The target is the HTH TFE/IIEalpha-type domain of transcription initiation factor IIE subunit alpha from Schizosaccharomyces pombe.

Target sequence: VQRLIKMIMRAFYETRHIIFMDAILRHSALTDEQTALLMGIPIKECRFIAGKLREDRLLAIQSRTEMKEGQQRQYHTTYFYIDFCSTIDSIK

Starting minibinder sequence: SPRVMALRNELSAYKRMLRIHRRLWRENRGKLKDPDYPKRVYQRAVAIRDQTARALAEAEVAAAQ

Here is the predicted structure of the unmutated complex.
């Protein structure tokens, strides 16, 4: 499945998107901050790439509200991952 | 059976990839640098999907025995 995703990316996308998806495939899941750091790009560009791939249904994005320091401020953490298949419960 | 479950997950993934590929191909028609490559990718994906479906059917029969 991963190999087919790589072929689809190379058929329809430019280099930055290909590198993005290769990073997600290699690491299974990454936050937006981790992905930007790994690629050496600004977080805004990273999120722009992710948005395009999500619109095309190649990338899944999960946002979670997390607590730092135990209570005061909630932080928004965005996770990027690939939903390789519908889960078993997608059989209807 | 673990083999049956693995093949079901793979088949679901390949079906999803085919839907995505068909949509991307349609939406990017006329913009492609090499239109023959997406065709070859699609043909390979269809073959893999069909091979996986056959393997799943065989595994399900084997698990019932």
């Amino acid at each position: 499945v991963q190999r087919l995703i790589k072929m689809i990316m190379r058929a329809f996308y430019e280099t930055r998107h290909i590198i993005f998806m290769d990073a997600i495939l290699r690491h299974s899941a990454l936050t937006d901050e981790q992905t930007a750091l790994l690629m050496g790009i600004p977080i805004k560009e990273c999120r722009f790439i992710a948005g395009k791939l999500r619109e095309d249904r190649l990338l899944a994005i999960q946002s979670r509200t997390e607590m730092k320091e135990g209570q005061q401020r909630q932080y928004h953490t965005t996770y990027f991952y690939i939903d390789f298949c519908s889960t078993i419960d997608s059989i209807k | 059976s673990p083999r049956v479950m693995a093949l079901r997950n793979e088949l679901s993934a390949y079906k999803r990839m085919l839907r995505i590929h068909r949509r991307l191909w349609r939406e990017n028609r006329g913009k492609l640098k090499d239109p023959d490559y997406p065709k070859r990718v699609y043909q390979r994906a269809v073959a893999i999907r069909d091979q996986t479906a056959r393997a799943l059917a065989e595994a399900e029969v084997a698990a019932a025995q």

All structures and outcomes described here are computed predictions, plausible but untested by measurement.

Problem: After the edits Y14I and A45I, is the starting design predicted to bind the target more or less avidly?

Solution: Less avidly, it seems, so the starting design stays. The binder's Tyr14 rests against the target's Val1 and Leu4 and hydrogen-bonds to the Val1 backbone; isoleucine, which has no hydroxyl, keeps only the Leu4 contact. At binder position 45, the bulkier side chain meets target Ile8 instead of Leu4. Either edit could be responsible.

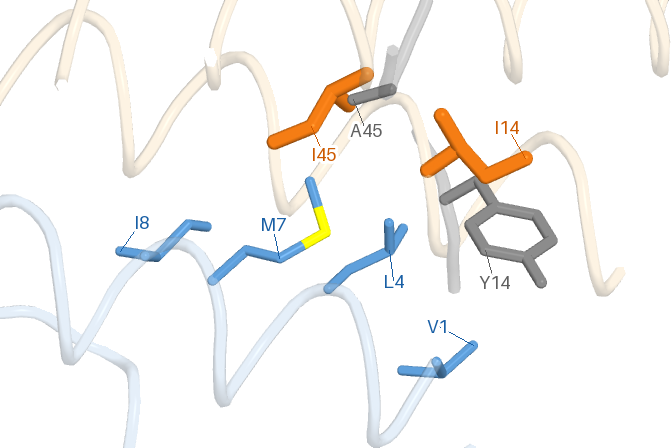
Y14I and A45I, with old side chains in gray, new ones in orange, and the target's Val1, Leu4, Met7 and Ile8 in blue. These views use one predicted model apiece and draw its polar contacts as dashes; some don't hold up in repeat predictions, and the text doesn't count them.

Problem: Does W25M improve predicted binding to the target?

Solution: No, it's roughly neutral, and the edit is not kept. Trp25, on the binder's first helix, lies against the target's Phe12, and methionine does the same. A flexible nonpolar chain appears to cover that ring about as well as an aromatic one.

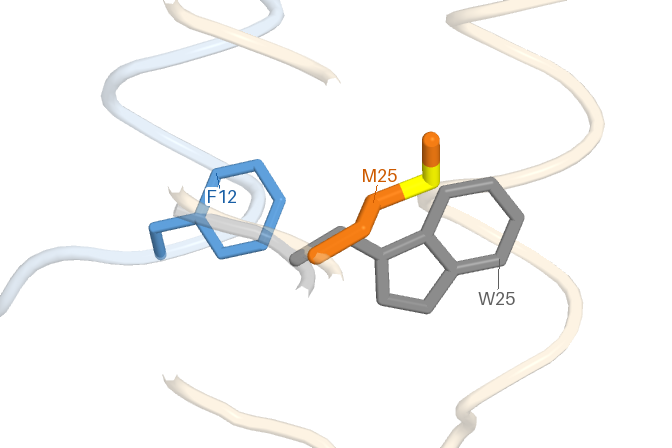
W25M beside the target's Phe12.

Problem: What does I48M do to the binding of the binder?

Solution: It enhances predicted binding, giving the best design so far. The contacts do not explain why. Neither side chain at this position on the binder's second helix touches the target steadily in this trial, and binder Tyr14 even loses its hydrogen bond to target Val1.

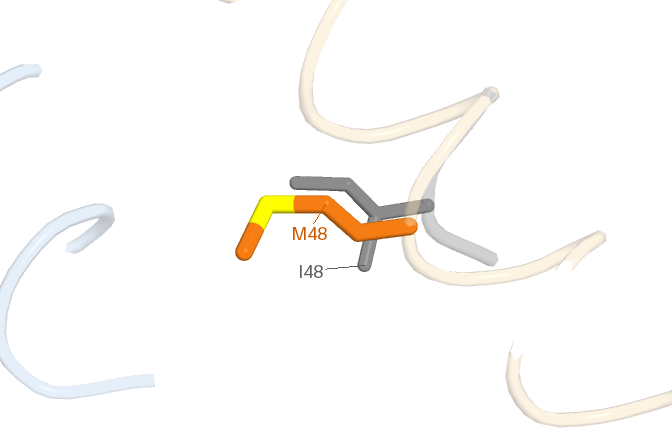
I48M, with no target residue close enough to be drawn.

Problem: Is the variant that adds R23Y and Y37S a stronger binder?

Solution: No, it's predicted to be weaker, and both edits are dropped. The binder's Arg23 forms a salt bridge with the target's Asp56; tyrosine still touches and hydrogen-bonds to that residue but cannot pair with its charge. Binder Tyr37 lies against target Arg10 and Ala11, whereas the small serine only grazes Ala11. The lost charge pair, the lost packing or both may be the cause.

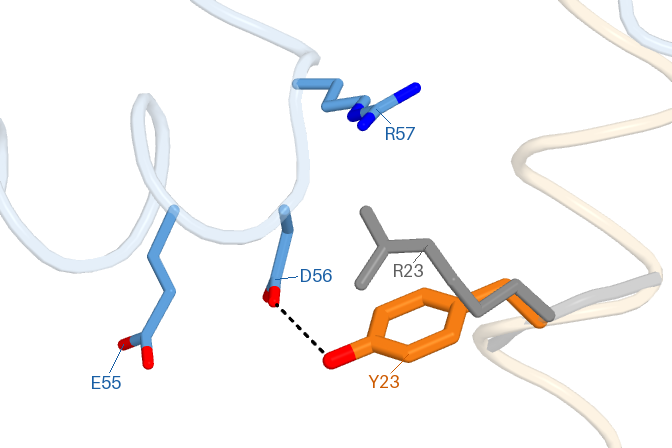
R23Y with the target's Glu55, Asp56 and Arg57.

Problem: What is the net effect on binding when the best design so far takes on N9I and L32I?

Solution: A net loss in modelled binding, so neither edit stays. The binder's Asn9 hardly reaches the target's Cys85, while isoleucine settles against both Cys85 and Ile88. In the binder's loop, however, Leu32 sits against target Phe12, and Ile32, branching closer to the backbone, only brushes it. Looser packing there may outweigh the new contacts, though the trial does not separate the edits.

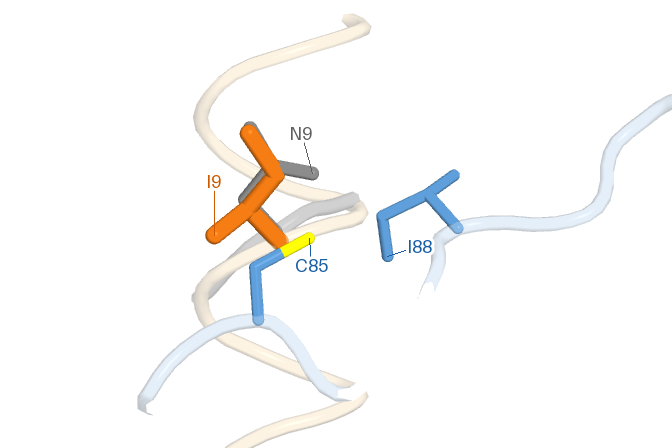
N9I with the target's Cys85 and Ile88.

Problem: How would N9G and A45G change the binder's engagement with the target?

Solution: They strengthen predicted engagement, and both join I48M in the best design so far. Binder position 9 trades a faint contact with target Cys85 for one with Phe84, and Gly45 only skims the target's Leu4, on which Ala45 rests. Elsewhere, binder Tyr14 regains its hydrogen bond to target Val1. Removing side chains may let the helices seat differently, but that bond also returns in the previous two trials, so the contacts offer no clear explanation.

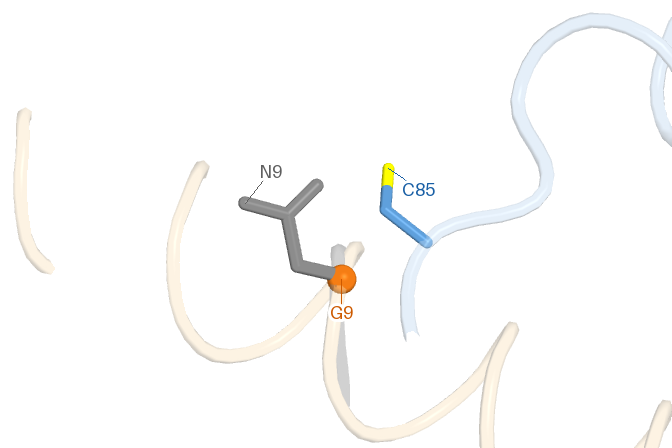
N9G near the target's Cys85.

Problem: After M17L and R44E, does the binder bind the target more or less avidly?

Solution: More avidly, the prediction suggests, and both edits are carried forward. The binder's Met17 touches the target's Leu4 and Ile5; leucine adds Ile8 and Phe84, apparently fitting this hydrophobic patch more fully. Binder Arg44 places a positive charge near target Arg3, whereas glutamate forms a salt bridge with it and keeps the contact with target Met7. Both changes make chemical sense, but neither is tested alone.

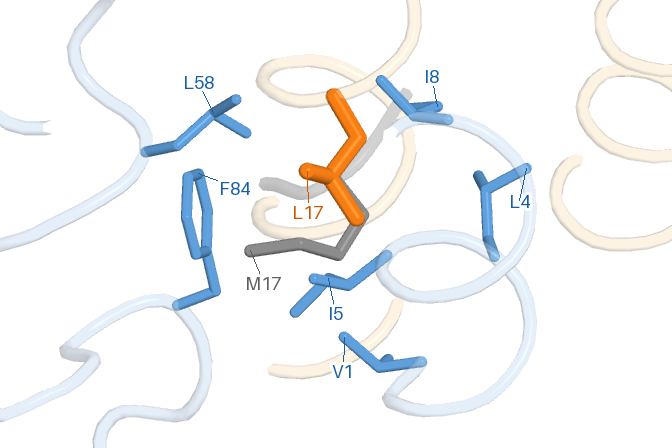
M17L among the target's Val1, Leu4, Ile5, Ile8, Leu58 and Phe84.

Problem: Does R16T improve binding to the target?

Solution: No, it's predicted to be roughly neutral, so the binder keeps Arg16. Threonine gives up the salt bridge to the target's Asp83 but still leans on the neighboring Phe84. That bridge may be worth little, as is common when water competes for the charges.

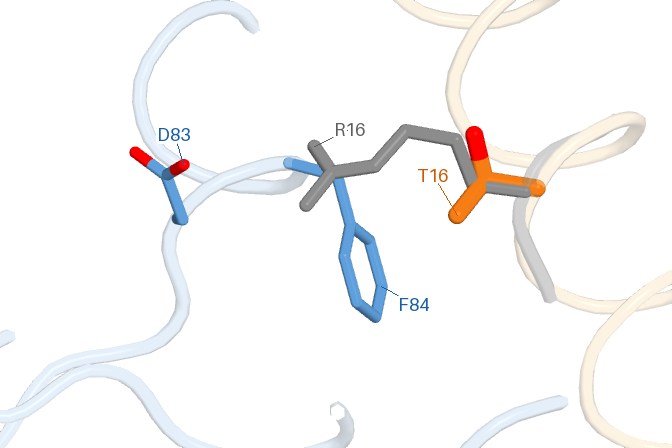
R16T with the target's Asp83 and Phe84.

Problem: What do Y37F and E44F together do to binding?

Solution: They leave computed binding about unchanged and are set aside. The binder's Phe37 covers the target's Arg10 and Ala11 just as tyrosine does. Binder Phe44 loses the salt bridge but spreads across target Arg3, Leu4 and Met7, so added packing may make up for the missing charge pair.

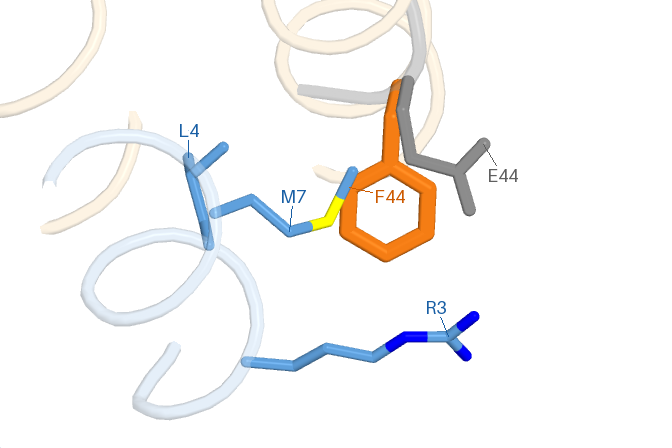
E44F with the target's Arg3, Leu4 and Met7.

Problem: Is the N28V variant a stronger binder?

Solution: No, it's expected to bind about as well, and the binder keeps Asn28. Asparagine and valine both touch the target's Phe12, and no other contact changes. Making this position nonpolar brings no evident benefit.

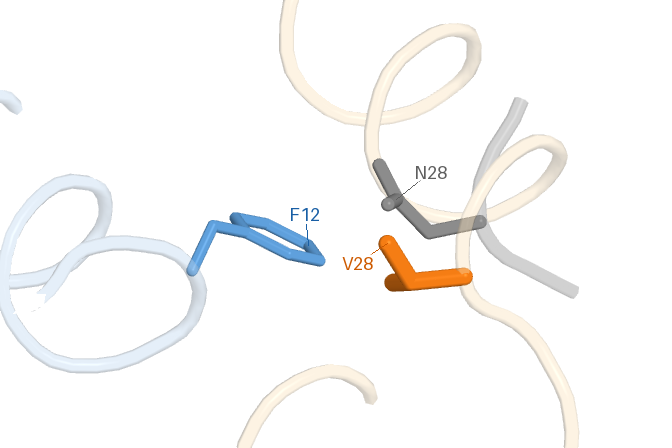
N28V beside the target's Phe12.

Problem: What is the net effect on binding when the best design so far is altered by Y37F alone?

Solution: Essentially no net effect is predicted, so the binder keeps Tyr37. Either ring lies against the target's Arg10 and Ala11, suggesting that the hydroxyl is dispensable. The result also implies that E44F is close to neutral in the earlier pairing.

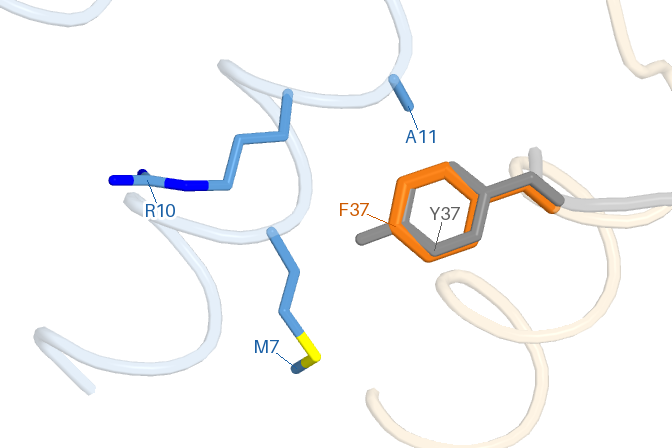
Y37F with the target's Met7, Arg10 and Ala11.

Problem: How would Y37W and E44M change the binder's engagement with the target?

Solution: They leave modelled engagement much the same, and neither is kept. The binder's Trp37 stays on target Ala11 while exchanging Arg10 for Met7. Binder Met44 still touches Met7 but cannot form the salt bridge to target Arg3. With glutamate, phenylalanine and methionine all tolerated at position 44, any benefit of R44E may come mainly from removing the repulsion.

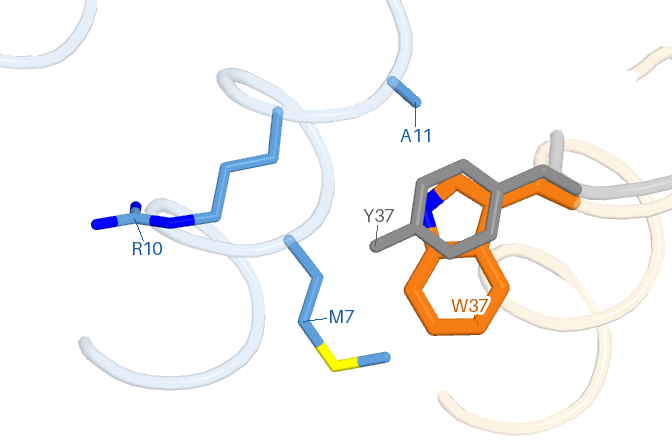
Y37W with the target's Met7, Arg10 and Ala11.

Problem: After P38A, does the binder bind the target more or less avidly?

Solution: Slightly more avidly, by prediction, and the edit enters the best design so far. The binder's Pro38 rests on the target's Phe12, while alanine makes only glancing contact with Ala11 and Phe12; binder Asn28 also leaves Phe12. These contacts do not account for the small gain. Alanine may simply suit the backbone of the second helix better.

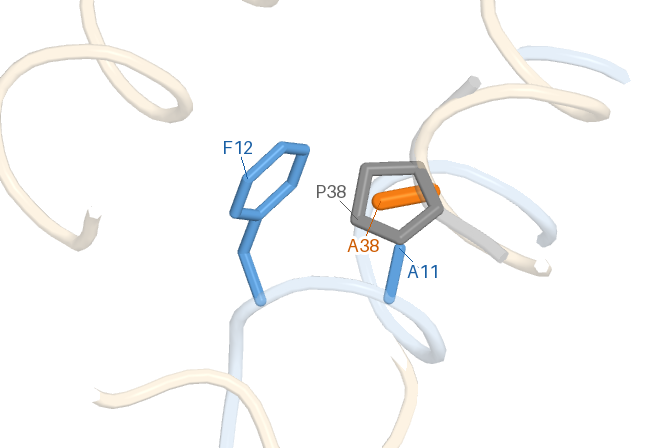
P38A with the target's Ala11 and Phe12.

Problem: Does M5N improve predicted binding to the target?

Solution: No, it's roughly neutral and is not adopted. The binder's Met5 scarcely reaches the target's Ile88, and asparagine makes no lasting contact, so there seems to be little to lose.

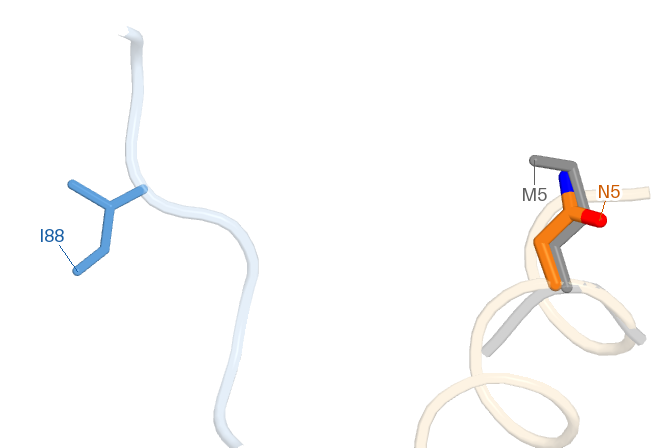
M5N near the target's Ile88.

Problem: What do W25Y and R40E do to the binding of the binder?

Solution: They leave predicted binding about where it is, and neither is carried forward. The binder's Tyr25 meets the target's Phe12, as tryptophan and methionine do. Binder position 40 has no consistent contact with the target with either charge, which may be why the reversal is tolerated.

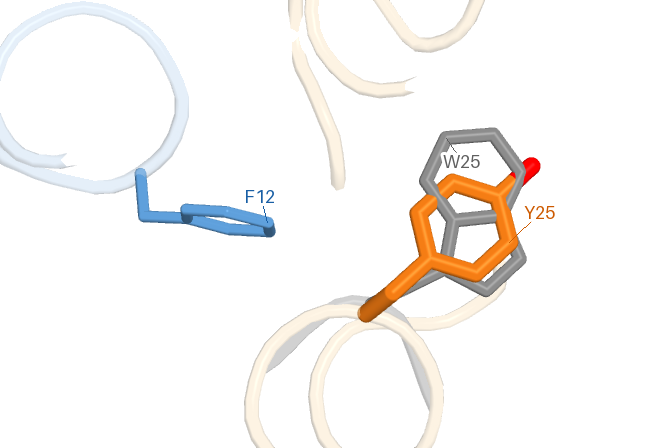
W25Y beside the target's Phe12.

The best design overall carries N9G, M17L, P38A, R44E, A45G and I48M. It is predicted to bind far better than the starting design, and its interface is modelled with confidence.

Final sequence: SPRVMALRGELSAYKRLLRIHRRLWRENRGKLKDPDYAKRVYQEGVAMRDQTARALAEAEVAAAQ

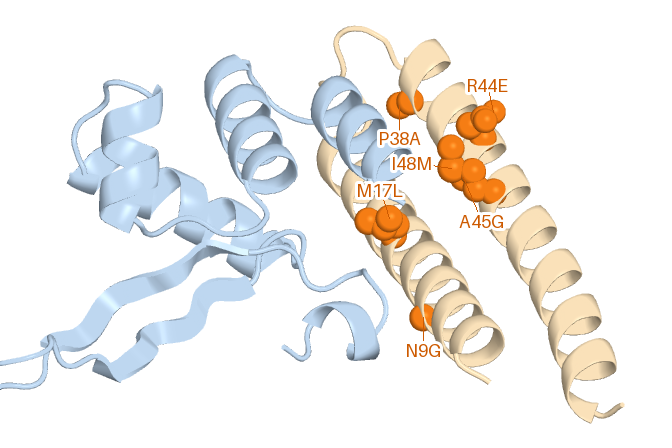
The final complex, with the target in pale blue, the binder in pale orange and the side chains that differ from the start as orange spheres.

For this target, the predictions favor a hydrophobic center with a few polar partners around it. The binder's Leu17 sits among the target's Leu4, Ile5, Ile8 and Phe84, with binder Ala13 and Ile20 also meeting Phe84. The target's Phe12 is surrounded by the binder's His21, Leu24, Trp25 and Leu32, and position 25 accepts tyrosine or methionine too. Around this center, the favored binder has Tyr14 to hydrogen-bond to the backbone of target Val1, Arg23 to pair with target Asp56, an aromatic ring at position 37 over target Ala11, and an acidic or nonpolar side chain at position 44 beside target Arg3. For less clear reasons, the predictions also favor the binder's Met48, which touches target Leu4 in the final complex, the pair Gly9 and Gly45, and, slightly, Ala38.

The predictions disfavor the pairs Y14I with A45I, R23Y with Y37S, and N9I with L32I, although no single edit among them can be blamed. Read cautiously, the trials advise against giving up the tyrosine facing target Val1, shrinking the ring over target Ala11, loosening the binder's loop from target Phe12, or placing a positive charge next to target Arg3.